# Fitting a helical minibinder to a surface-adhesin protein E-like domain

How does a binder cover a greasy patch that has charges around its rim? Burying methionines, isoleucines and leucines is generally rewarding, but nearby charges and backbone groups may lose their water in the process. That is the problem posed by this site on the surface-adhesin protein E-like domain-containing protein of *Cedecea neteri*.

The target sequence is: MKRALILSVLLLLSGCAKPVKQPEPRPTGMIKIMEDKDVTTYISMLSVALYQGNPHLRQFYLINNYVKPSLMSEKENLFVRSSRAINVVNCERPERSVFDRVYLSELYGEGKVVAKKDPIGQWQTFPQDSVAGLIQKMVCAIDPALLKDASLKETRKAWMD

We start from this 90-residue minibinder: MDYGKRYYDDFTDGFGKLFKLLRRLDDEAFDEVAERFERLILRFFRKFRRLLKEVPFLDEEEKRRKFEEFRREVERAQEELERLLRRKAS

Every structure and binding effect here is computed, and nothing is measured.

The binder's first two helices face the target. They span the target's loop and strand from Arg26 to Met34, its neighboring strand carrying Met45, and its loop and helix from Gln128 onward. Each step mutates the best design so far and is judged against it.

## Across the two contact helices

We begin with lysine 5 to tryptophan, phenylalanine 30 to methionine and glutamate 35 to phenylalanine. Together they are predicted to impair binding severely. Lys5 only grazes the target's Gln128, whereas Trp5 lies against it and Asp129. Met30 trades the target's Ile31 for Leu46, and Phe35 gives up a faint contact with its Arg26. Binder residues Phe19 and Arg23 also lose contacts, so we cannot single out a cause.

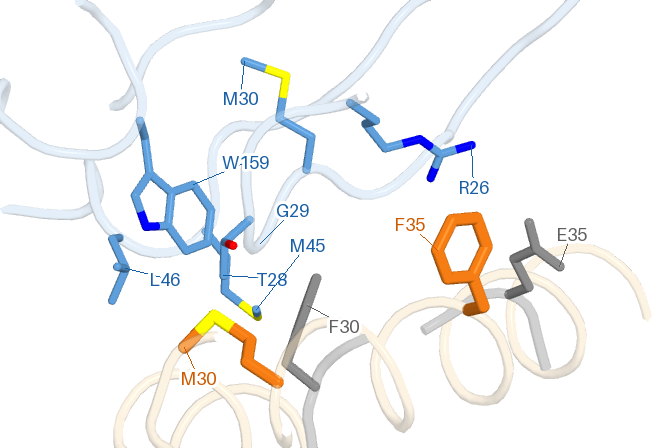
Phenylalanine 30 to methionine and glutamate 35 to phenylalanine, with old side chains in gray, new ones in orange, and target residues including Arg26, Thr28, Met45 and Leu46 in blue. Each close-up shows one of several predicted models, with close polar atoms joined by dashes; the text follows the consensus of the predictions, so the two can differ.

Next come phenylalanine 30 to tryptophan, phenylalanine 45 to valine and leucine 85 to isoleucine. This is a much poorer predicted binder. Trp30 gains a hydrogen bond to the backbone of the target's Met30 but leaves its Met45. Phe45 covers target residues Asp129, Ser130, Val131 and Leu134, while valine just reaches Leu134. Position 85, in the third helix, has no lasting contact either way. The binder shifts, perhaps because one contact grows bulkier while another shrinks.

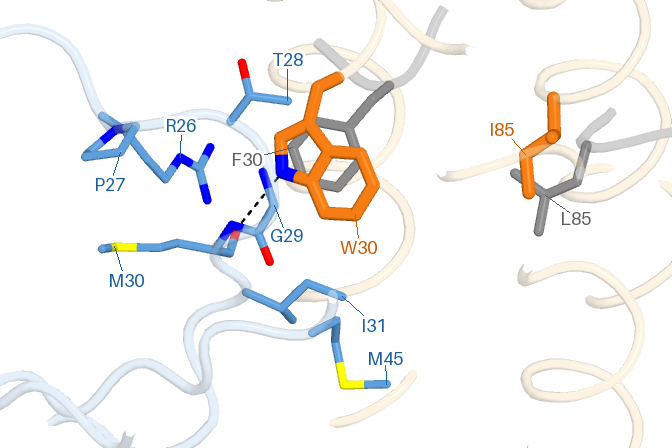
Phenylalanine 30 to tryptophan and leucine 85 to isoleucine, with the target's Arg26 through Ile31 and Met45.

Now take phenylalanine 19 to tyrosine, arginine 24 to phenylalanine and arginine 46 to tryptophan. The combination is computed to be strongly unfavorable. The binder can no longer be placed reliably, so we have no new contacts to read. Beforehand, Phe19 sits among the target's Ile43, Met45, Met138 and Ile142, Arg24 brushes its Leu146, and Arg46 has no regular partner. Burying a hydroxyl in that nonpolar cluster is a plausible cost, though this step does not isolate it.

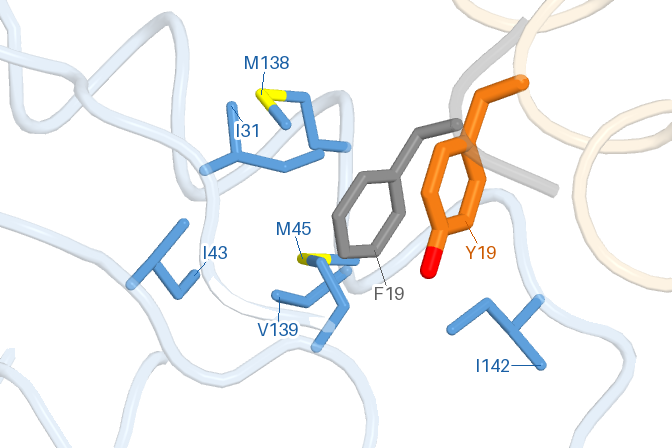
Phenylalanine 19 to tyrosine, with target residues including Ile43, Met45, Met138 and Ile142.

## Beside the target's Gln128 and Asp129

Still working from the starting design, we change lysine 5 to serine, early in the first helix. It is predicted to bind far worse. The glancing contact with the target's Gln128 disappears, and the binder's Phe19 loses the target's Ile43. These modest changes do not really explain so large an effect.

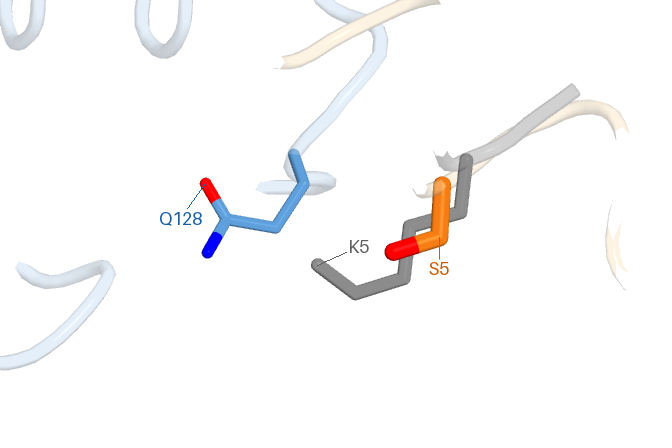
Lysine 5 to serine, with the target's Gln128.

On the second helix, leucine 52 to lysine is predicted to improve binding. Leucine rests against the target's Asp129, offering only hydrocarbon to a carboxylate. Lysine forms a salt bridge with it, and that charge pairing probably accounts for the gain. We carry Lys52 forward.

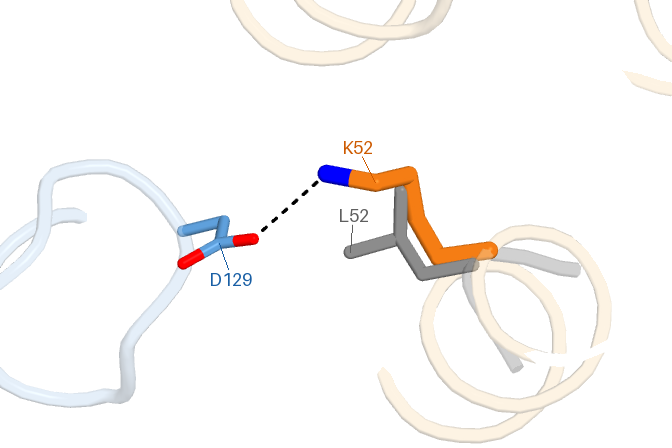
Leucine 52 to lysine, with the target's Asp129.

## The methionine and isoleucine cluster

Phenylalanine 19 to leucine, on its own, is predicted to destabilize the complex greatly. In the best design so far, this ring touches the target's Met45, Met138 and Ile142; with leucine, no dependable binding arrangement emerges. Being hydrophobic is apparently insufficient. Taken with the tyrosine variant, this suggests a preference for a large, flat, wholly nonpolar side chain.

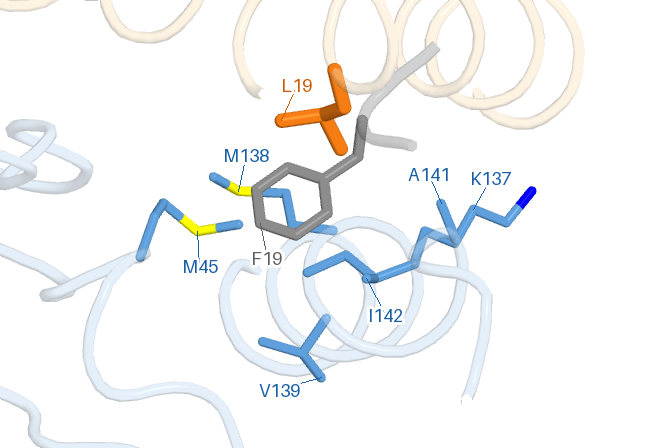
Phenylalanine 19 to leucine, with target residues including Met45, Met138 and Ile142.

## The target's Ser130 loop and a binder loop

Back along the first helix, tyrosine 8 to phenylalanine is computed to be favorable. Tyr8 hydrogen-bonds to the target backbone at Gln128 and Leu134. Phe8 gives up those bonds, stays against Gln128 and Asp129, and adds Ser130. Nearby, the binder's Phe15 meets the target's Leu134, and Phe48 takes over from Phe45 at Asp129. A buried hydroxyl must repay the cost of leaving water, and perhaps this one does not. Phe8 joins the best design so far.

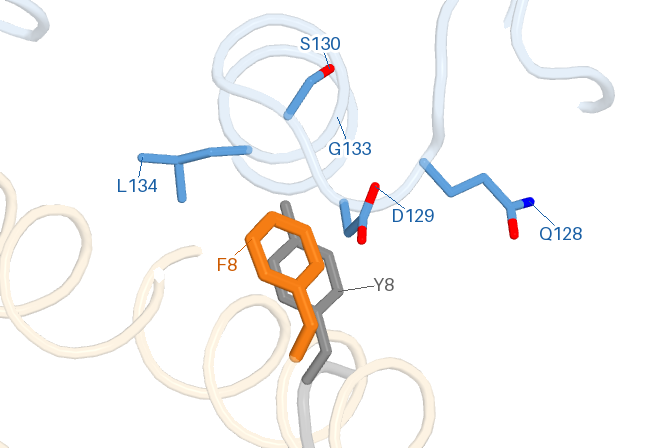
Tyrosine 8 to phenylalanine, with target residues including Gln128, Asp129, Ser130 and Leu134.

At the same position, phenylalanine 8 to methionine gives a poorer predicted binder. Methionine keeps the target's Asp129 but loses Gln128 and Ser130. A flexible chain seems to cover this loop less well than a ring, so Phe8 stays.

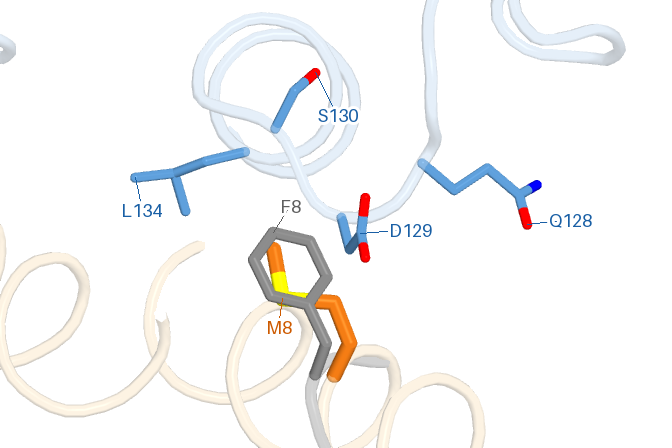
Phenylalanine 8 to methionine, with the target's Gln128, Asp129, Ser130 and Leu134.

Aspartate 59 to serine, in a binder loop, leaves predicted binding essentially unchanged. Neither side chain has a lasting contact with the target, and we keep the aspartate.

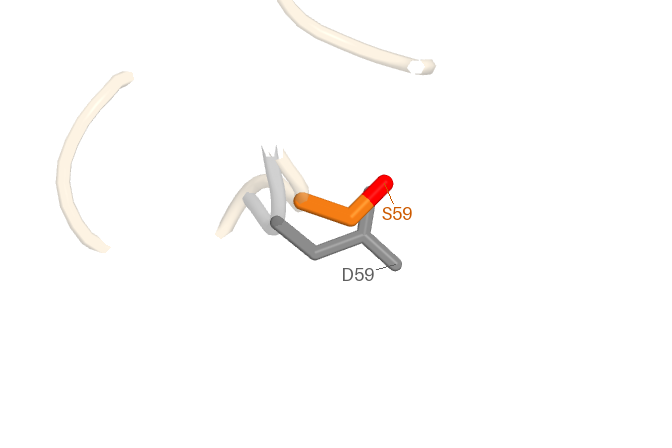
Aspartate 59 to serine, with no target residue near enough to draw.

## The target's strand at Lys32

On the second helix, glutamate 38 to serine is predicted to impair binding sharply. Glu38 forms a salt bridge with the target's Arg26, lies along Ile31 and Lys32, and hydrogen-bonds to the Lys32 backbone. Serine preserves the Lys32 interactions but loses Arg26 and Ile31, and some first-helix contacts go too. The missing negative charge is a likely cause.

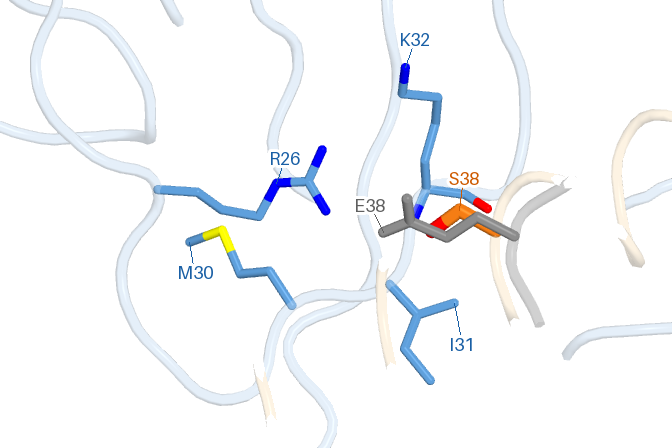
Glutamate 38 to serine, with the target's Arg26, Met30, Ile31 and Lys32.

## The target's helix around Lys137

Consider aspartate 13 to glutamate, arginine 23 to glutamine and phenylalanine 45 to aspartate. This variant is predicted to bind worse. Glu13 touches the target's Lys137 and Ala141 but lacks the earlier salt bridge to Lys137. Gln23 leaves target residues Met45 and Ile142, merely skimming Leu46 and Leu146. Asp45 loses the ring's hold on the target's Ser130, Val131 and Leu134. Any of these losses could contribute.

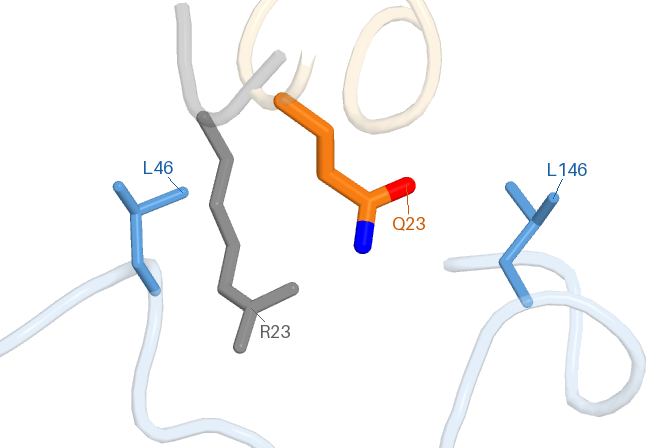
Arginine 23 to glutamine, with the old binder laid onto the new pose beside the target's Leu46 and Leu146.

Threonine 12 to serine, lysine 20 to valine and glutamate 61 to alanine are together predicted to stabilize the complex. Position 12 still meets the target's Leu134 and Lys137, position 20 still meets its Ala141 and Ile142, and position 61 remains out of steady contact. Valine may suit its nonpolar neighbors better than lysine, but unchanged contacts cannot tell us which mutation matters. All three go forward.

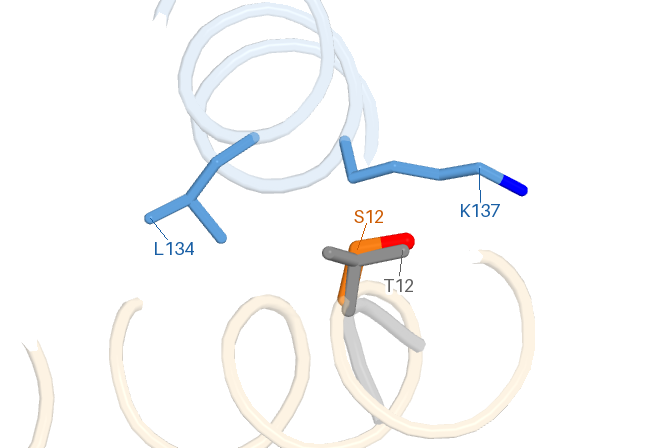
Threonine 12 to serine, with the target's Leu134 and Lys137.

## Between the target's Arg26 and Ile31

Alanine 34 to leucine, on the second helix, is computed to be highly unfavorable. Alanine only grazes the target's Arg26 and Ile31, while leucine presses against Gly29 and Ile31. Contacts also rearrange on the first helix, where binder residues Ser12 and Phe15 yield the target's Leu134 to Phe8 and Phe11. Leucine's particular shape may disturb how the helices sit.

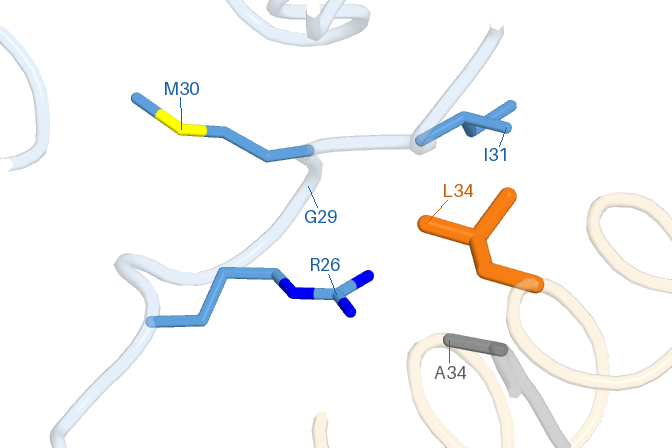
Alanine 34 to leucine, with the target's Arg26, Gly29, Met30 and Ile31.

With aspartate 13 to tyrosine, phenylalanine 30 to glutamine and glutamate 38 to leucine, we get a far poorer predicted binder. Its placement on the target is too uncertain to interpret. The mutations remove the acids paired with the target's Lys137 and Arg26, along with the ring covering its Thr28, Gly29, Ile31 and Met45. Presumably that is too much to lose at once.

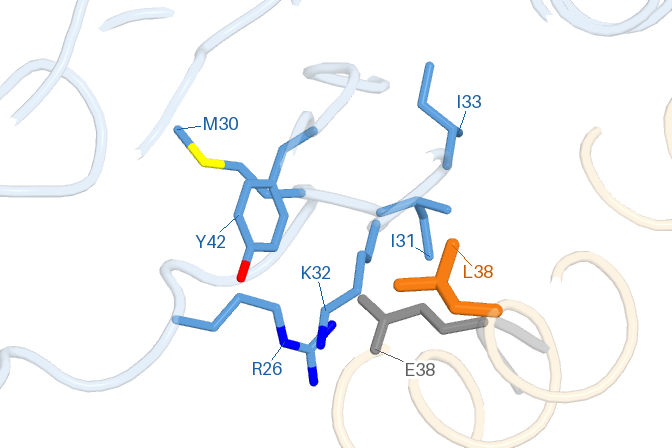
Glutamate 38 to leucine, with the variant laid onto the earlier design's pose near target residues including Arg26, Ile31 and Lys32.

Now we combine aspartate 9 to asparagine, alanine 34 to isoleucine and glutamate 38 to aspartate. The variant is predicted to bind about equally well. Position 9 stays at the margin, brushing the target's Lys137 and now Gln128. Ile34 settles against the target's Arg26 and Ile31, so a larger residue can fit here, at least in this company. Asp38 loses Ile31 but retains the Arg26 salt bridge and the Lys32 backbone bond, supporting the idea that charge matters more than length. We carry none of these forward.

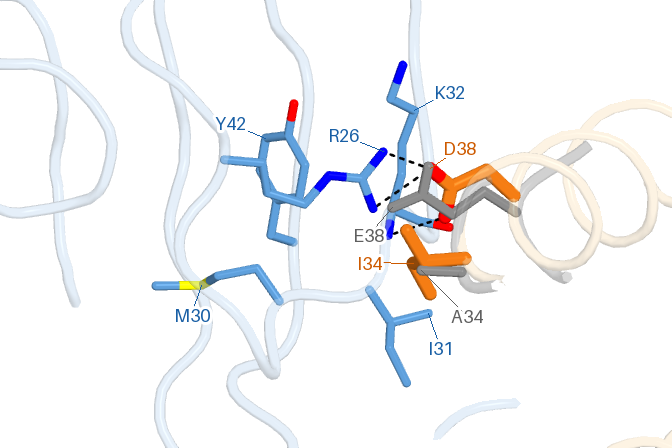
Glutamate 38 to aspartate and alanine 34 to isoleucine, with target residues including Arg26, Ile31 and Lys32.

## The whole interface

The best design overall carries Phe8, Ser12, Val20, Lys52 and Ala61. It is predicted to bind far better than the starting design, and its interface is modelled with confidence.

Its sequence is: MDYGKRYFDDFSDGFGKLFVLLRRLDDEAFDEVAERFERLILRFFRKFRRLKKEVPFLDEAEKRRKFEEFRREVERAQEELERLLRRKAS

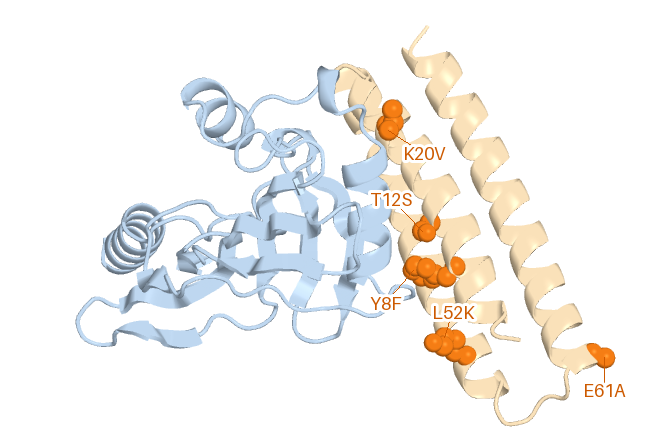
The final complex, with the target in pale blue, the binder in pale orange and side chains that differ from the start as orange spheres.

So what does this target want? The predictions favor phenylalanine at binder position 19, against the methionine and isoleucine cluster, and at position 8, across the Gln128 to Ser130 loop. The binder's Phe30 and Phe45 also look worth keeping, although they change only alongside other mutations. Its Leu22 and Phe37 extend the nonpolar face but remain untested.

Around that face, the predictions favor matched charges: lysine at 52 for the target's Asp129, an acid at 38 for its Arg26 and, less certainly, aspartate at 13 for its Lys137. Ser12, Val20 and Ala61 are favored as a set.

They argue against leucine at binder positions 19 or 34, methionine at 8, and serine at 38 or, for unclear reasons, at 5. Overall, they favor nonpolar rings shaped to the surface they cover, with an opposite charge facing each of those charged rim residues.